Reading a nanobody interface on phosphoglycerate mutase

How does a binder grip a surface where charged and greasy side chains lie side by side? This largely helical site on a Flavobacteriaceae phosphoglycerate mutase mixes acids and lysines with leucines and isoleucines, so covering its hydrocarbon risks stripping water from its charges. All structures and binding effects here are computed estimates that await experimental confirmation.

The target sequence is: MKKLVLLLSVLMAIACNSDKTESSAEINSEKMTQYYFIRHAEKDTVNAQDKDPLLTEQGIKRAENWAKVFKEIPFDLIYSSDYKRTKSTAQIIADSQKKKVQLYNSKKLNDTDFQENTKGKTVLVIGHSNTNPKFVNYILGQEKYQELSEENHGSLFIVNVSQDSTKSSQVLHIN

The starting nanobody is: EVQLVESGGGLVQAGGSLRLSCVASGIFVSGKRMAWYRQPPGNERDWVATISGDSNYDADSVKGRFTVSRDNAKNTLYLQMNSLEPEDTATYYCWDYKNLIWGQGTLVTVSS

Modelled complex:
Amino acid sequence: MKKLVLLLSVLMAIACNSDKTESSAEINSEKMTQYYFIRHAEKDTVNAQDKDPLLTEQGIKRAENWAKVFKEIPFDLIYSSDYKRTKSTAQIIADSQKKKVQLYNSKKLNDTDFQENTKGKTVLVIGHSNTNPKFVNYILGQEKYQELSEENHGSLFIVNVSQDSTKSSQVLHIN
Amino acid sequence: EVQLVESGGGLVQAGGSLRLSCVASGIFVSGKRMAWYRQPPGNERDWVATISGDSNYDADSVKGRFTVSRDNAKNTLYLQMNSLEPEDTATYYCWDYKNLIWGQGTLVTVSS
Repeated sequence: MKKLVLLLSVLMAIACNSDKTESSAEINSEKMTQYYFIRHAEKDTVNAQDKDPLLTEQGIKRAENWAKVFKEIPFDLIYSSDYKRTKSTAQIIADSQKKKVQLYNSKKLNDTDFQENTKGKTVLVIGHSNTNPKFVNYILGQEKYQELSEENHGSLFIVNVSQDSTKSSQVLHIN
Repeated sequence: EVQLVESGGGLVQAGGSLRLSCVASGIFVSGKRMAWYRQPPGNERDWVATISGDSNYDADSVKGRFTVSRDNAKNTLYLQMNSLEPEDTATYYCWDYKNLIWGQGTLVTVSS
């Protein structure tokens, strides 16, 4: 039995040389970075001079719905810009997953620190109607998406970056 | 203007119970999404439990031991803590998701 097992192991090793090449390619794909981008939920517009408004009650409900939408997607990192409306949207989702909210630099979208911190991870980013499409475009290296309208709170951008820097994206519209 | 004031903290033996209160002013607690957080000594503030409408959610670390409720007539949020463990020792904070307001906290110490 030991001699038969040894002979089978040697034959399997010779036959597997080409299979090891395929295994290396599969290992590379397992380091995929996944980004999920959503806009902050509905903001209070009653005071037009308020530059950092809070969420409305409708906005709170939308953020709760986003937490349900993401229930089966465990995020490694949750990022927000430094605004009350984005942080509140992010915090509701982060609590549902027992994660902390981190801040990204809204003046330096997709900077080197962000790329290094997020590499190989599943990441949620809460941003804005103008900066989210721009952020996605910077990751893709092309001008694929335009700014969202101010009435659009339901667009979800999904961006994949493989280890070999192959990139793909898609958009879902939820409510 | 909006203010949250926690009370009811203190020293309690392991296995004991304690009820915390959070009195709100400047907002109504009825129907709102509100939470309790806690900060253990030397650690970051962690989520404990949330109430939104009539629904309750709690962290795994306190599952089945802690219950959030509210008394709308008193404009007060409660945290009922049962089967307390030394690991529950922390300063407990009331949180308003909409207005982004913390209370000042109330200290709970659970002795073994």

Numbering runs sequentially along each chain, without an antibody scheme. Each step changes the incumbent, the best design so far.

Step 1 makes K98F and L100I in the binder's CDR3 loop, where Lys98 rests against target Thr56 and Ile60, and Leu100 against target Leu54, Lys84 and Ser88. When both are introduced, predicted binding is greatly weakened. No reliable pose emerges, and neither change can be blamed alone.

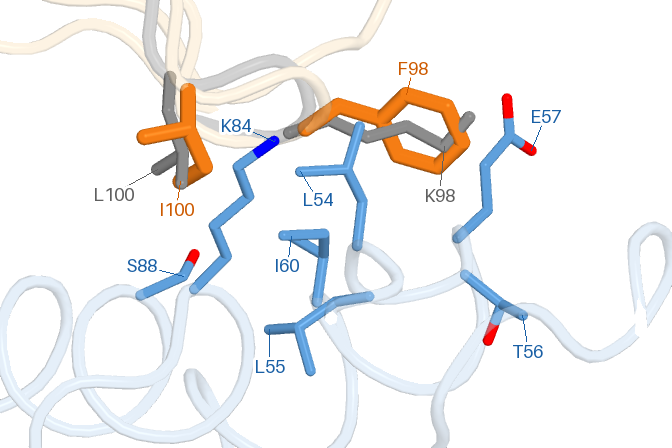
K98F and L100I are shown near target Leu54, Ile60 and Lys84, with old side chains gray, new ones orange and target residues blue. Throughout, dashed lines are the polar contacts of just the one model drawn; the discussion ignores those that don't recur across predictions.

Step 2 tries K98Q, replacing the same lysine beside target Thr56 and Ile60. In the calculations, it appears neutral. Glutamine keeps the Ile60 contact and hydrogen-bonds to the target's Leu55 backbone, while binder Lys32 leaves target Glu57. Gain and loss may cancel, and the incumbent stays.

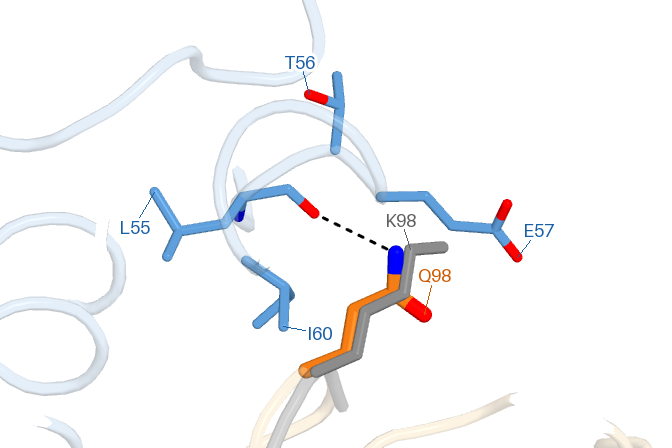
K98Q is shown with target Leu55, Thr56, Glu57 and Ile60.

Step 3 pairs R33Y with Y97W. Binder Arg33, in CDR1, lies against target Ile60 and Ile92 and forms a salt bridge with Glu64. Binder Tyr97, in CDR3, touches target Ile92 and hydrogen-bonds to Asp95 and, through its own backbone, Ser88. For this variant, modelled binding deteriorates sharply, leaving no dependable pose to explain why.

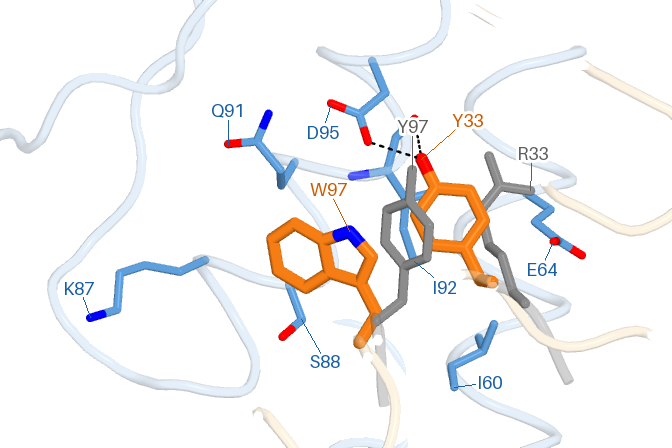
R33Y and Y97W are shown with target Ile60, Glu64, Ile92 and Asp95.

Step 4 makes K98H at the binder position against target Thr56 and Ile60. With histidine introduced, predicted binding is weakened. The pose is uncertain, but a short, mostly uncharged ring may substitute poorly for a flexible chain.

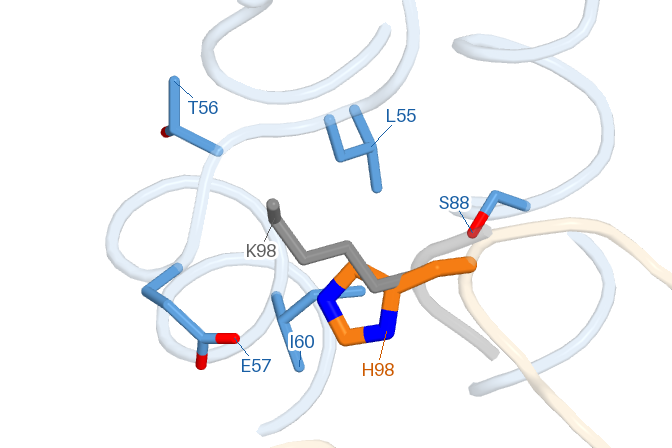
K98H is shown with target Leu55, Thr56 and Ile60.

Step 5 combines K32N, at the CDR1 lysine touching target Glu57, with Y97K, at the tyrosine meeting target Ser88, Ile92 and Asp95. The pair appears to compromise computed binding severely. The complex cannot be placed with confidence, so the cause remains open.

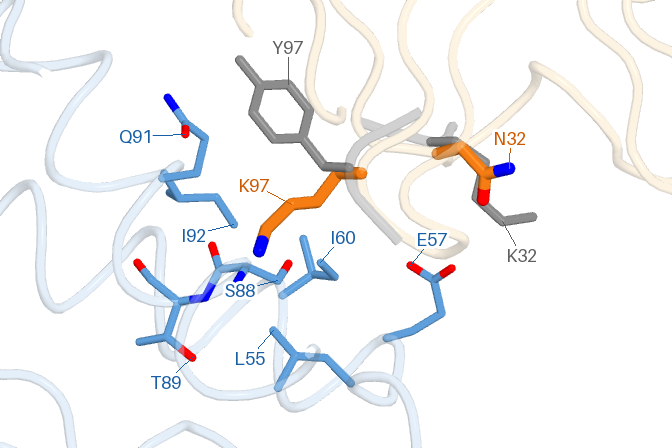
K32N and Y97K are laid onto the earlier design's pose near target Glu57, Ser88 and Ile92.

Step 6 tries K98R, again at the lysine lying on target Thr56 and Ile60. For this variant, predicted binding improves, and it becomes the incumbent. Binder Arg98 forms a salt bridge with target Asp44, hydrogen-bonds to the Leu55 backbone and lies against Leu55 and Ile60, although binder Leu100 loses target Leu54. Glutamine makes that backbone bond without a gain, so arginine's combination of reach and charge is the likelier advantage.

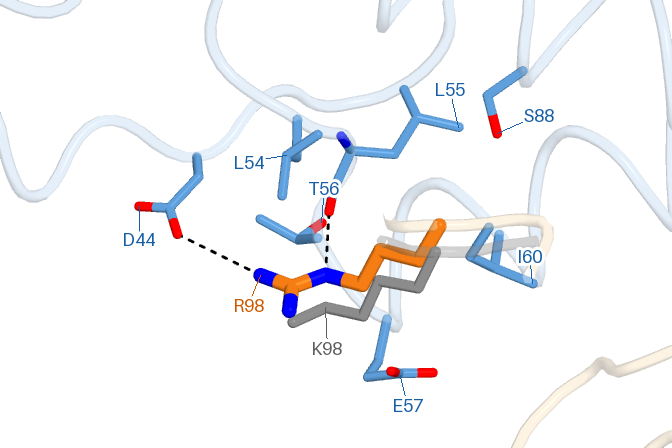
K98R is shown with target Asp44, Leu55 and Ile60.

Step 7, Y97F, removes the hydroxyl from a tyrosine now contacting target Ser88, Gln91, Ile92 and Asp95. When it is introduced, predicted binding is essentially unchanged, and the incumbent keeps tyrosine. Phenylalanine retains only the Ile92 contact, which suggests that the hydrogen bond to Asp95 adds little on balance.

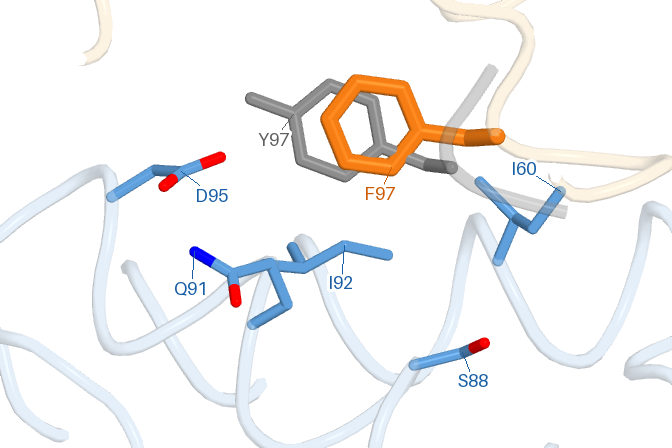
Y97F is shown with target Ser88, Gln91, Ile92 and Asp95.

Step 8 makes K32R and Y97D, replacing the lysine on target Glu57 and the ring on target Gln91, Ile92 and Asp95. The pair appears to compromise modelled binding. Binder Arg32 only grazes Glu57, while binder Asp97 sits near Asp95, where like charges plausibly repel.

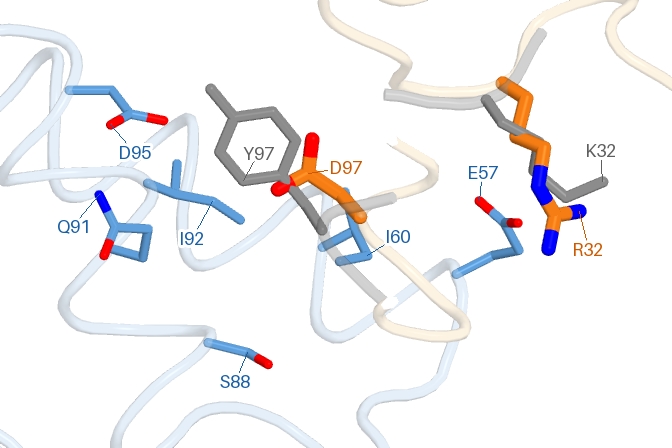
K32R and Y97D are shown with target Glu57, Ile92 and Asp95.

Step 9 joins R33Y, at the arginine paired with target Glu64, to N99A, at a CDR3 asparagine that just brushes target Leu54. For this variant, predicted binding deteriorates greatly. Alanine also only brushes Leu54. Tyrosine still covers target Ile60, Glu64 and Ile92 but forms no salt bridge, and binder Arg98 loses target Asp44. Those lost charge pairs may outweigh a new one between binder Lys32 and target Glu57.

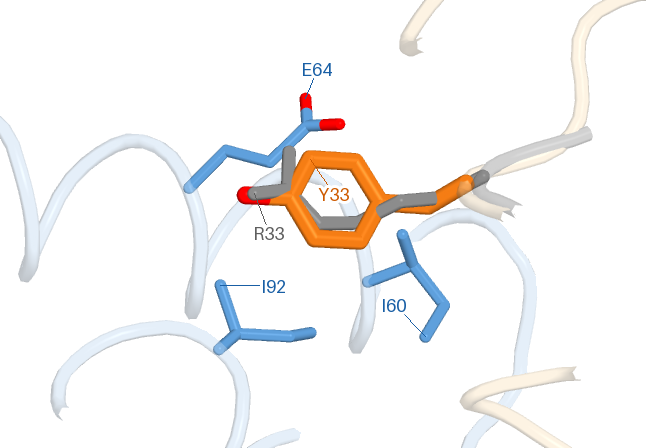
R33Y is shown with target Ile60, Glu64 and Ile92.

Step 10 makes N99V alone, at that marginal contact with target Leu54. When valine is introduced, computed binding is weakened. It finds no lasting partner, and binder Arg98 again loses target Asp44, despite gains elsewhere. A short, branched side chain may shift the loop without reaching the leucine.

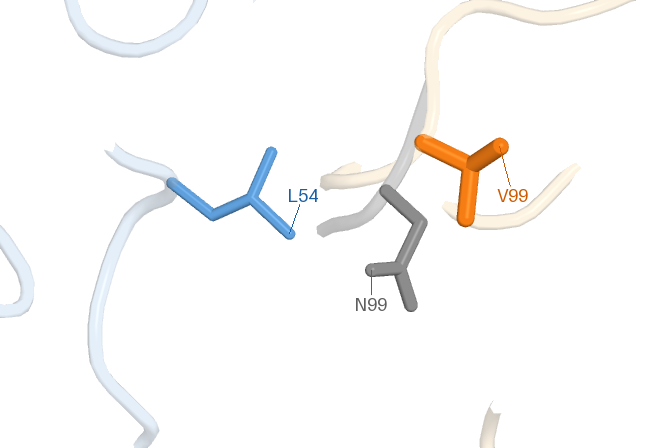
N99V is shown with target Leu54.

Step 11 makes F28T in CDR1 and N56T in CDR2, where neither binder residue consistently touches the target. Together they appear to boost predicted binding, and both are carried forward. Neither threonine makes a steady contact, so the contacts do not explain the gain.

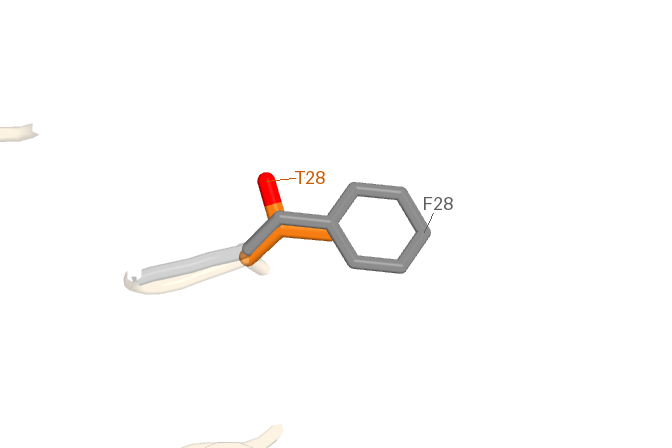
F28T is shown with no target residue close enough to draw.

Step 12 tries A59I at a CDR2 alanine with no stable target contact. For this variant, modelled binding improves, and the change joins the incumbent. Binder Ile59 reaches target Lys98, probably exploiting the hydrocarbon stretch beneath the lysine's charged tip.

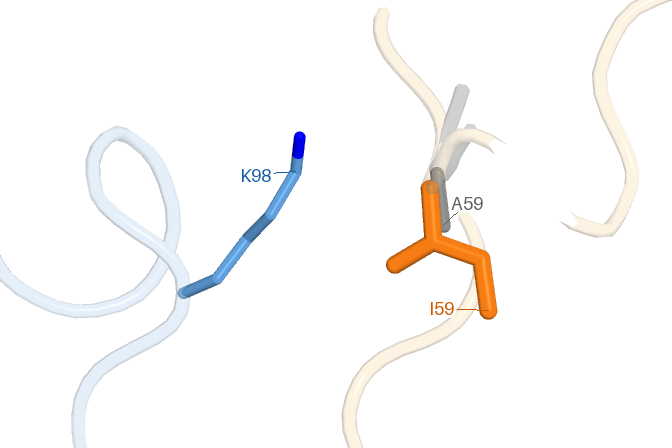
A59I is shown with target Lys98.

Step 13 combines K32R, at the contact with target Glu57, and L100F, at the leucine against target Lys84 and Ser88. When both are introduced, predicted binding is much weaker. Binder Arg32 has no steady partner, Phe100 trades target Ser88 for Lys87, and binder Arg98 switches from target Asp44 to Glu57. Either change could drive this rearrangement.

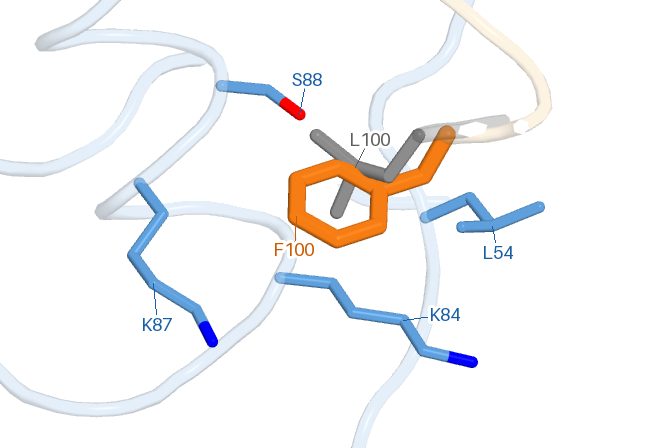
L100F is shown with target Leu54, Lys84, Lys87 and Ser88.

Step 14 makes Y97L, replacing the ring over target Gln91, Ile92 and Asp95. It appears to compromise computed binding severely. Leucine touches target Ser88, Gln91 and Ile92 but makes neither of tyrosine's hydrogen bonds, and binder Arg33 and Arg98 both shift their contacts. Since phenylalanine is tolerated, a flat ring may help seat the surrounding interface.

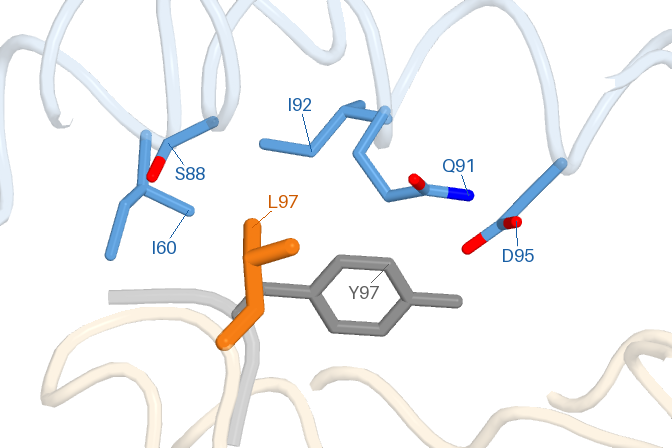
Y97L is shown with target Ser88, Gln91, Ile92 and Asp95.

Step 15 makes R33E and R98N, removing the binder arginines paired with target Glu64 and Asp44, respectively. For this variant, predicted binding deteriorates sharply. No trustworthy pose results, though losing two positive charges and adding a negative one near target acids is plausibly costly.

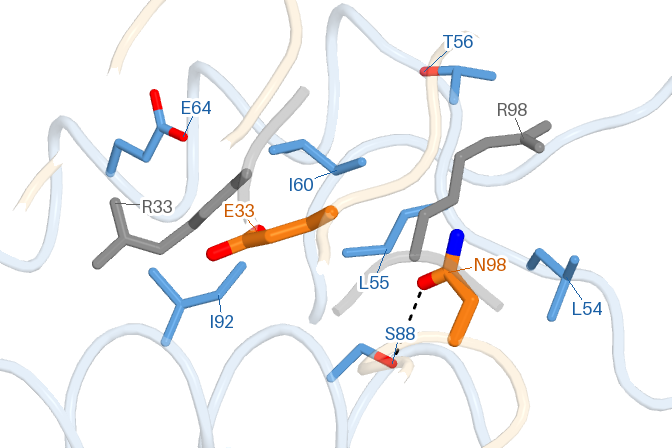
R33E and R98N are shown with target Leu55, Ile60 and Glu64.

Step 16 tries N99M at the asparagine skimming target Leu54. When methionine is introduced, predicted binding is improved, and the change is kept. Binder Met99 settles against Leu54, and binder Arg98 regains its packing against target Leu55. A long, flexible, nonpolar chain seems to span a gap that alanine and valine cannot.

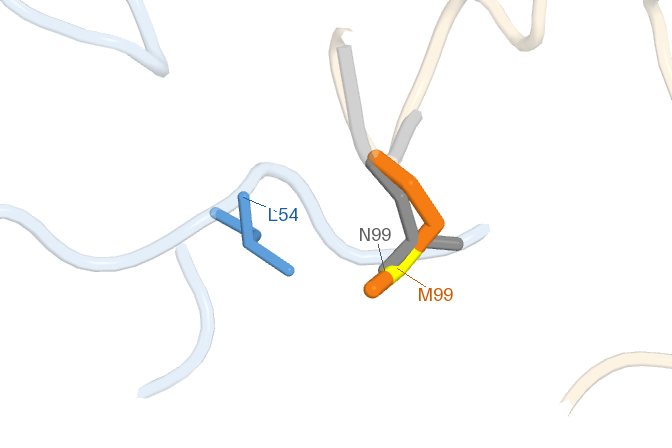
N99M is shown with target Leu54.

Step 17 pairs I59M, at the contact with target Lys98, and Y97N, at the tyrosine on target Ser88, Gln91, Ile92 and Asp95. The pair appears to compromise modelled binding greatly. Methionine scarcely reaches the lysine, and asparagine keeps only the Ser88 bond and the Ile92 contact. Thinner packing at either position could be responsible.

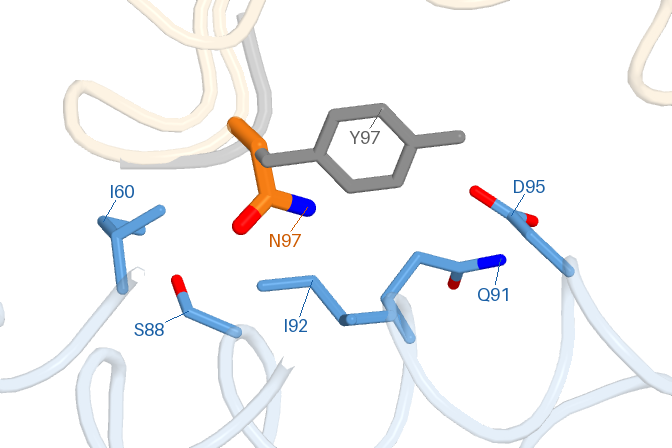
Y97N is shown with target Ser88, Gln91, Ile92 and Asp95.

The best design of the series carries F28T, N56T, A59I, K98R and N99M, and its predicted binding is far better than the start's. In its confidently modelled interface, binder Arg98 pairs with target Glu57 instead of Asp44, so that arginine's acidic partner is uncertain.

Its sequence is: EVQLVESGGGLVQAGGSLRLSCVASGITVSGKRMAWYRQPPGNERDWVATISGDSTYDIDSVKGRFTVSRDNAKNTLYLQMNSLEPEDTATYYCWDYRMLIWGQGTLVTVSS

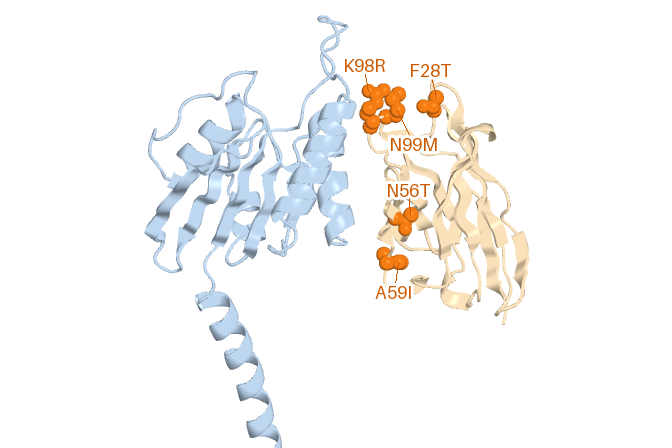
The final complex is shown with the target pale blue, the binder pale orange and side chains that differ from the start as orange spheres.

The predictions favor a binder that meets this target's acids while covering the hydrocarbon beside them. Binder Arg98 does this around target Leu55 and Ile60. Binder Arg33 does it around target Glu64, Ile60 and Ile92, although it is never changed alone. At binder position 97, the models prefer tyrosine or phenylalanine over target Ile92. They also favor nonpolar side chains with enough reach: binder Met99 on target Leu54, binder Ile59 on target Lys98, and the retained binder Leu100 on target Lys84 and Ser88. The binder threonines at 28 and 56 are favored as a pair, for unclear reasons.

Several unvaried binder residues complete the modelled interface: Tyr37 and Trp47 around target Asp95, Ser52 at target Glu64, and Arg45 and Asp46 at target Lys100. On the binder, the predictions argue directly against leucine at 97, histidine at 98 and valine at 99. Less directly, through paired changes, they argue against giving up either interface arginine's charge or placing an acid next to the target's own.